# Side-chain replacements in a minibinder directed at YxiS

The target was YxiS from Bacillales.

Target sequence: MSRKDIEEQIIRDYERDEHMMILVFAQWCVNHDLDPHEVYLRAYPQQAANPALQQAITLTVSKDESDEILDDTLLGVLSLFGNEELAFVVTEEMQNRKKN

Starting minibinder sequence: HESRREREERIRRDGKEMLRFFLDAIVELKEKDPEGTRELIKELKKLLYRFARNLIEGDVEGMRRKSDRFWRLVKDELPERRREYEEIARRLFN

Modelled complex:
Amino acid sequence: MSRKDIEEQIIRDYERDEHMMILVFAQWCVNHDLDPHEVYLRAYPQQAANPALQQAITLTVSKDESDEILDDTLLGVLSLFGNEELAFVVTEEMQNRKKN
Amino acid sequence: HESRREREERIRRDGKEMLRFFLDAIVELKEKDPEGTRELIKELKKLLYRFARNLIEGDVEGMRRKSDRFWRLVKDELPERRREYEEIARRLFN
Repeated sequence: MSRKDIEEQIIRDYERDEHMMILVFAQWCVNHDLDPHEVYLRAYPQQAANPALQQAITLTVSKDESDEILDDTLLGVLSLFGNEELAFVVTEEMQNRKKN
Repeated sequence: HESRREREERIRRDGKEMLRFFLDAIVELKEKDPEGTRELIKELKKLLYRFARNLIEGDVEGMRRKSDRFWRLVKDELPERRREYEEIARRLFN
């Protein structure tokens, strides 16, 4: 396997991991009446046009059609794939919901 | 042979790989036939979320059931991914 082949695989794995995290995150947002785009931008203000986010949003369904996604499940997935920025923002949303 | 720590690391590593497989399959189905696979994708996403919960909780039998169901739902549409699925499942559930 050449150096170029290894670099391409690392990029693909990163993109797959990003899509995975965002898929779960976007549906969690919809299930809680949050706009996934707005919440995502709080974690990543320079990434307004993220294709993975757009694809994940097109895959969302209404909360009535979705399975429940527990807060701990989302946090566990974000931790498993190493997305601390999004985990922090999601934690803030979870805390705000409990205050209200 | 395998220590508890080694088993937990394998489950985490190969569980992540199964989740990646689930996402790849969903994306491919949507690209091939977005209207025809809409209801299938809803069911596959439910399996993905439940598998993720099983992985976070360490429920390996739950993971096996969800991955078996997922593969049965996609095998006729994505036969070319059989080898990939079987390799991940063997490592994860062996």

All structures and effects on binding described here were predicted by computation, and none was measured.

## 1. R53E

The first trial reversed the charge of Arg53, in binder helix 2, which lay against target Leu70. The replacement was computed to be strongly unfavorable, and the starting design remained the reference. The variant could not be placed reliably on YxiS. Repulsion from the acidic stretch around Leu70 was a possible cause.

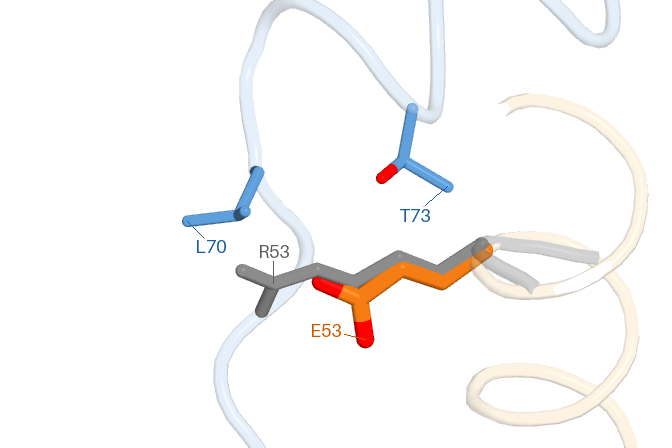
R53E beside target Leu70 and Thr73, with the old side chain in gray, the new one in orange and target residues in blue. These views use one predicted model apiece and draw its polar contacts as dashes; the description keeps to bonds found in a majority of the models.

## 2. K30A

Lys30, in binder helix 1, hydrogen-bonded to target Thr58 and rested on Leu59. When it was shortened to alanine, the modelled interface deteriorated. Ala30 only grazed target Gln55 and Leu59, suggesting that the reach and polar tip of lysine had been useful.

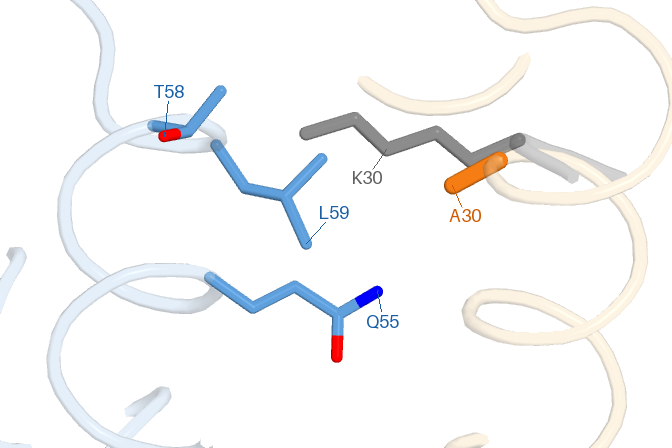
K30A with target Gln55, Thr58 and Leu59.

## 3. D24N

Asparagine replaced Asp24, a residue of binder helix 1 that packed and formed a salt bridge with target Arg16. The computed effect was unfavorable. Asn24 held no lasting contact, binder Leu19 left target Phe81, and binder Lys30 lost its hydrogen bond to target Thr58. Because size was nearly conserved, the missing charge was the likely cause.

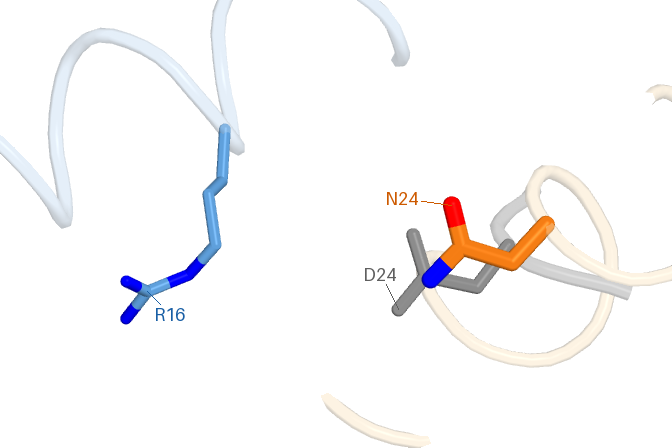
D24N beside target Arg16.

## 4. E17D

Glu17, in binder helix 1, also formed a salt bridge with target Arg16 and was shortened to aspartate. The modelled interface was of similar quality, and the reference was kept. Asp17 had no persistent partner on the target, so this bridge appeared dispensable.

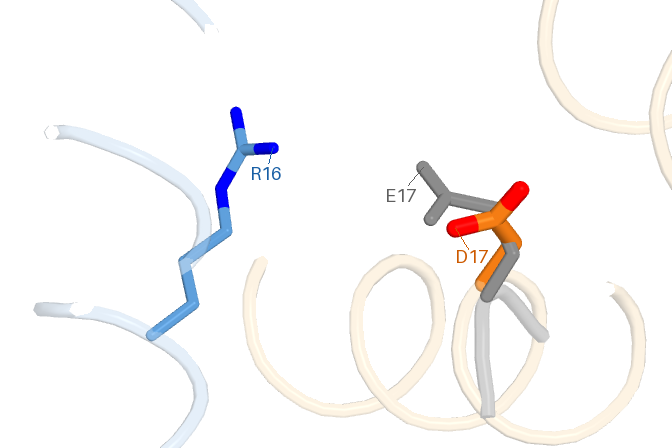
E17D beside target Arg16.

## 5. K42Q

Glutamine was introduced at Lys42, in binder helix 2, which contacted target Val61 and paired with Glu65. The modelled interface deteriorated sharply. Gln42 still touched Val61, but the salt bridge was gone. Binder Lys30 and Lys45 lost their hydrogen bonds to target Thr58 and Gln27, respectively, and binder Leu19 left target Phe81. The charge pair may therefore have helped to position the whole binder.

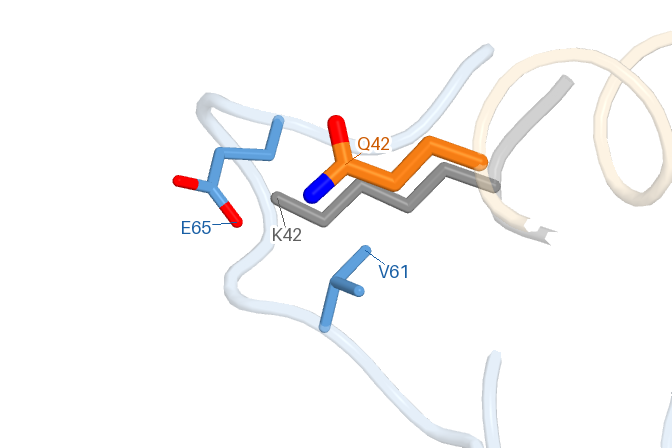
K42Q with target Val61 and Glu65.

## 6. L19K

Leu19, in binder helix 1, sat against target Met20 and Phe81. Its replacement by lysine was computed to be highly unfavorable. No dependable binding arrangement emerged, probably because burying a charge among these nonpolar side chains was costly.

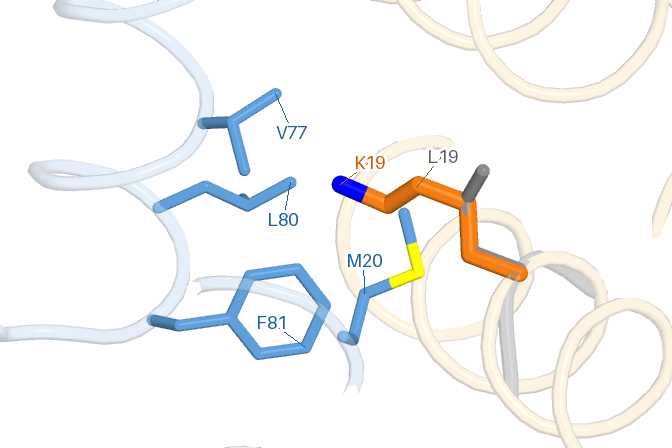
L19K, laid onto the pose of the earlier design, with target Met20, Val77, Leu80 and Phe81.

## 7. L23G

This trial removed the side chain of Leu23, in binder helix 1, which touched target His19 and Met20. The modelled interface improved, and the L23G variant became the reference. Gly23 only brushed the target's own Leu23. Binder Ile41 gained contact with target Leu59, while binder Leu48 lost contact with target Met20. Glycine usually destabilizes helices, but here the smaller volume may have let the two proteins settle together differently.

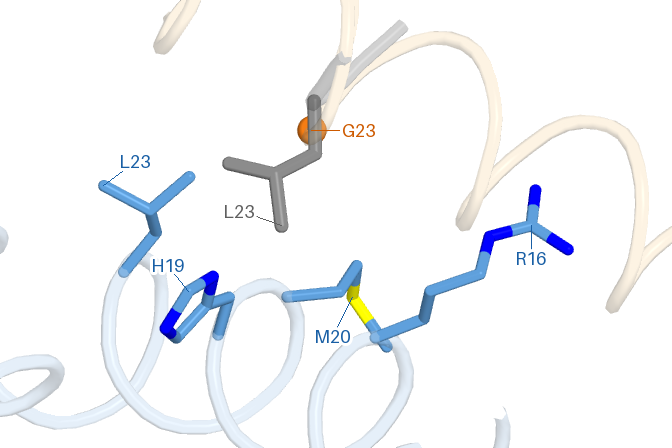
L23G with target Arg16, His19, Met20 and Leu23.

## 8. K42R

In the new reference, binder Lys42 still lay on target Val61 and paired with Glu65. Exchanging it for arginine was computed to be unfavorable. Arg42 preserved the salt bridge but lost the packing against Val61. Together with K42Q, this suggested that the site needed both the charge and the fit of lysine.

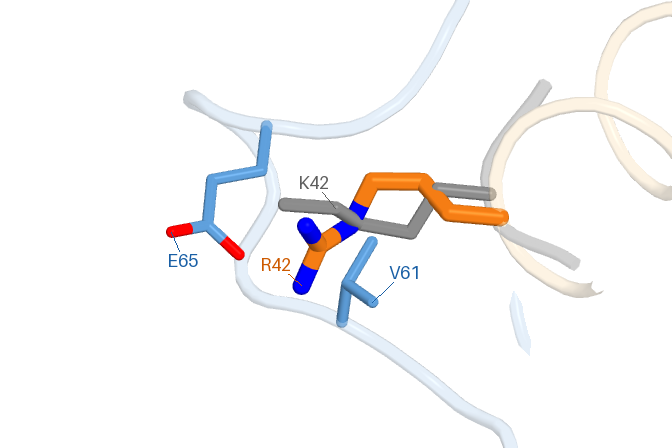
K42R with target Val61 and Glu65.

## 9. K45L

Lys45, in binder helix 2, donated hydrogen bonds to target Gln27 and the backbone of Leu59. With leucine in its place, the modelled interface deteriorated. Leu45 lay against Leu59 without either bond, and binder Leu19 lost contact with target Phe81. Nonpolar packing apparently could not compensate for the amino group.

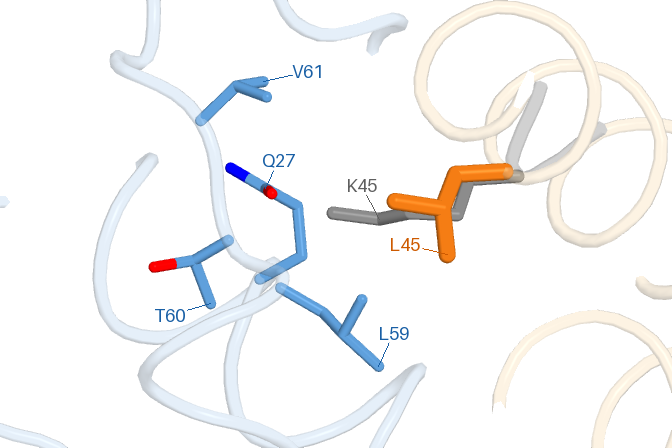
K45L with target Gln27, Leu59, Thr60 and Val61.

## 10. D24K

Binder Asp24, still paired with target Arg16, was changed to lysine. The charge reversal was unfavorable in the computation. Lys24 brought a positive charge close to Arg16, presumably turning attraction into repulsion. Elsewhere, binder Arg20 gained packing against target Asp17, and binder Leu19 parted from target Phe81.

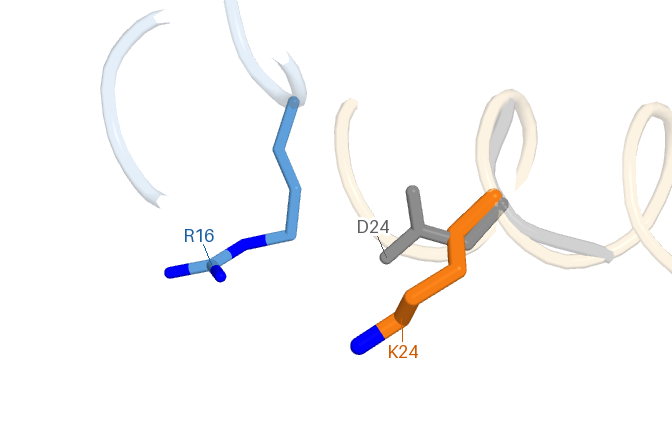
D24K beside target Arg16.

## 11. D24L

Leucine was next placed at binder Asp24, the salt-bridge partner of target Arg16. The modelled interface deteriorated. Leu24 did rest against Arg16, and binder Arg20 gained packing against target Asp17. Since an amide, a base and a hydrophobic residue had all fallen short, negative charge seemed to be what mattered here.

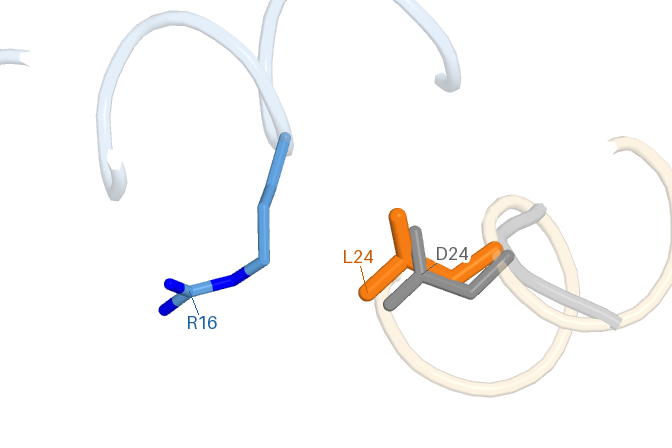
D24L beside target Arg16.

## 12. R20Q

Arg20, in binder helix 1, formed a salt bridge with target Asp17 and lay against Phe81 and the like-charged Arg16. Glutamine at this position was computed to be unfavorable. Gln20 hydrogen-bonded to Asp17 and still touched Phe81, although binder Leu19 no longer did. The ion pair and packing of arginine probably outweighed any repulsion from Arg16.

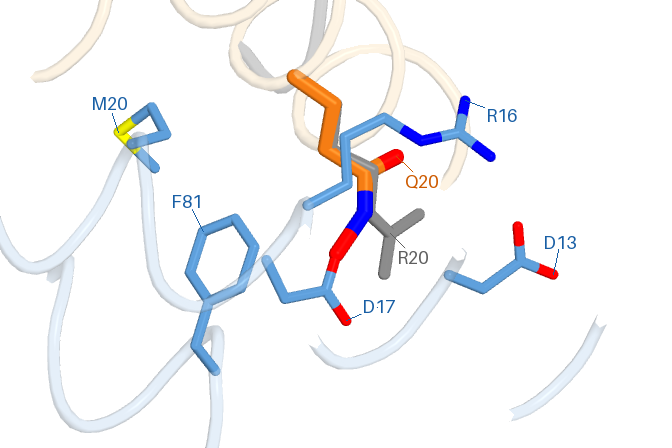
R20Q with target Asp13, Arg16, Asp17, Met20 and Phe81.

## 13. I56T

Threonine replaced Ile56, in binder helix 2, which covered target Gly76. The computed effect was essentially neutral, and the replacement was not carried forward. Thr56 made the same contact, suggesting that a smaller, more polar β-branched residue was sufficient.

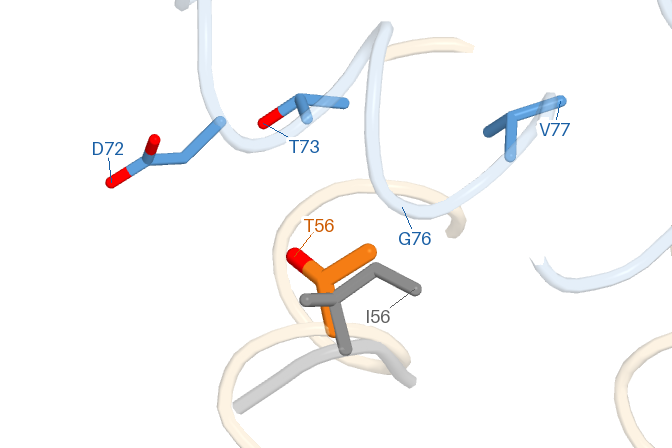
I56T with target Asp72, Thr73, Gly76 and Val77.

## 14. I26W

Ile26, in binder helix 1, made only marginal contact with target Leu59. On its enlargement to tryptophan, the modelled interface deteriorated. Trp26 engaged target Leu23 and Leu59, but binder Ile41 and Lys42 lost their packing against target Leu59 and Val61, respectively. The indole may have made room for itself at the expense of helix 2.

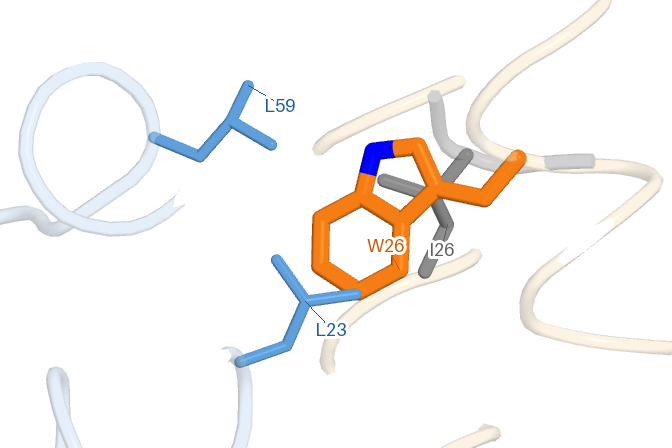
I26W with target Leu23 and Leu59.

## 15. V27R

Val27, in binder helix 1, touched target Gln55 and was changed to arginine. This replacement was computed to be favorable, making L23G/V27R the reference. Arg27 lay against target His19, and binder Lys16 gained a hydrogen bond to the backbone of target Leu80. The longer side chain may have restored the His19 packing once supplied by binder Leu23, although V27R was not tested without L23G.

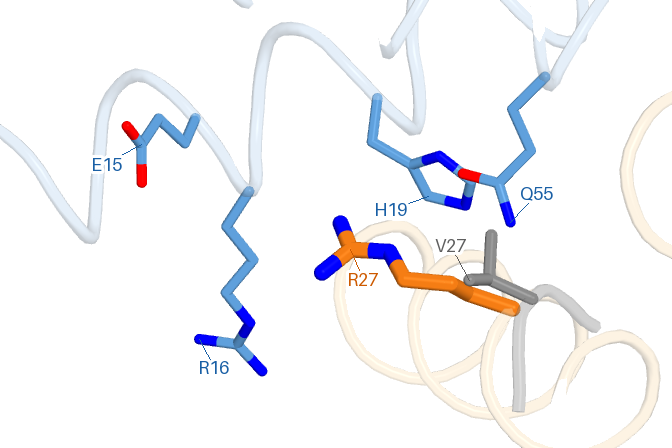
V27R with target Glu15, Arg16, His19 and Gln55.

## 16. Y49K

Lysine replaced Tyr49, in binder helix 2, whose side chain sat among target Val24, Gln27 and Ile69. A severe deterioration of the modelled interface followed, and the position of the binder became uncertain. A flexible, charged chain was probably a poor substitute for an aromatic ring on this largely nonpolar patch.

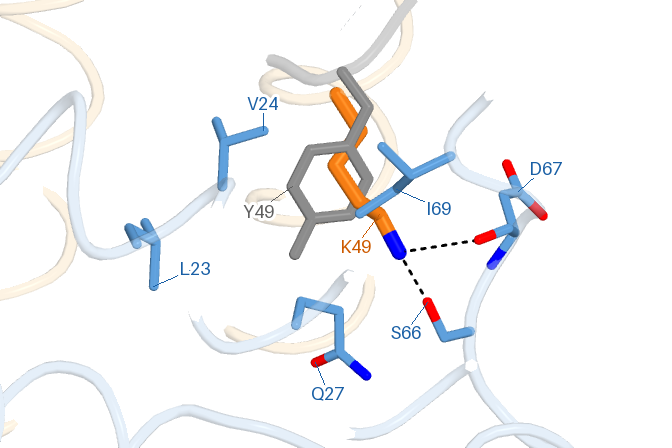
Y49K with target Leu23, Val24, Gln27, Ser66, Asp67 and Ile69.

## 17. R83E

Arg83, in binder helix 4, had no sustained contact with YxiS and was changed to glutamate. The computed outcome was much the same, so the reference stood. Glu83 likewise did not engage the target, which probably explained the tolerance.

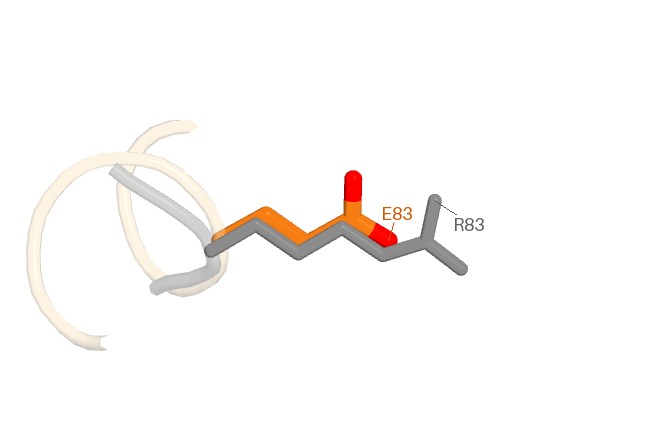
R83E, with no target residue near enough to be drawn.

## 18. A52L

Ala52, in binder helix 2, lightly touched target Thr73 and Val77. Leucine there was computed to make little difference and was not retained. Leu52 packed against both residues. Binder Arg53 also gained a hydrogen bond to target Thr73, binder Ile56 met the same threonine, and binder Arg27 reached target Gln55. These added contacts left the absence of a gain unexplained.

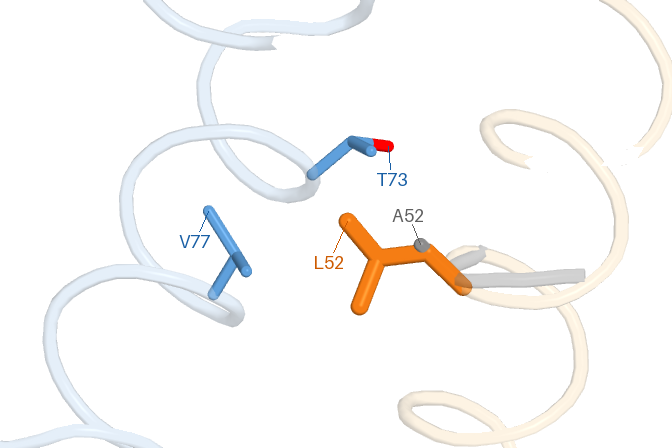
A52L with target Thr73 and Val77.

## The resulting design and the preferences of YxiS

The best design was L23G/V27R, whose confidently modelled interface was greatly improved over that of the starting design.

Final sequence: HESRREREERIRRDGKEMLRFFGDAIRELKEKDPEGTRELIKELKKLLYRFARNLIEGDVEGMRRKSDRFWRLVKDELPERRREYEEIARRLFN

In this complex, the backbone of binder Gly23 hydrogen-bonded to target His19, and Glu84 of binder helix 4 formed a salt bridge with target Arg16.

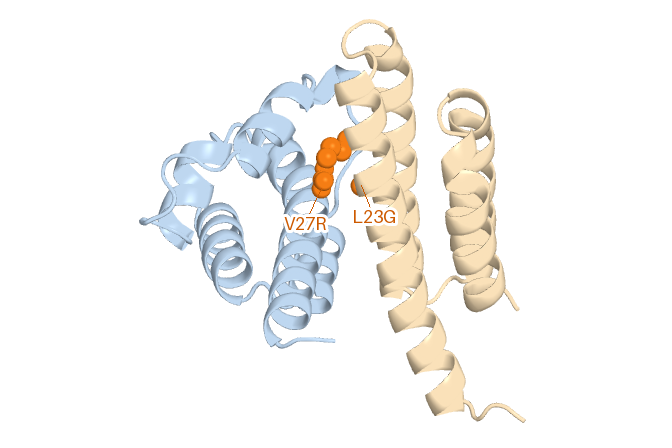
The whole final complex, with the target in pale blue, the binder in pale orange and the L23G/V27R replacements as orange spheres.

The predictions favored an interface carried by binder helices 1 and 2. Nonpolar target patches were best served by hydrophobic Leu19 and aromatic Tyr49. Complementary charges were preferred at binder Arg20, Asp24 and Lys42, facing target Asp17, Arg16 and Glu65, respectively, and even arginine did not match lysine at position 42. Binder Lys30 and Lys45 supplied long hydrogen-bond donors. Near target His19, the favored combination was glycine at binder position 23 and arginine at 27.

The predictions argued against placing lysine on the nonpolar patches, removing those complementary charges or donors, introducing an acid at binder position 53, or adding the bulk of tryptophan at 26. Binder positions 17, 52, 56 and 83 tolerated the replacements tried without benefiting from them, and additional contacts alone did not ensure better predicted binding.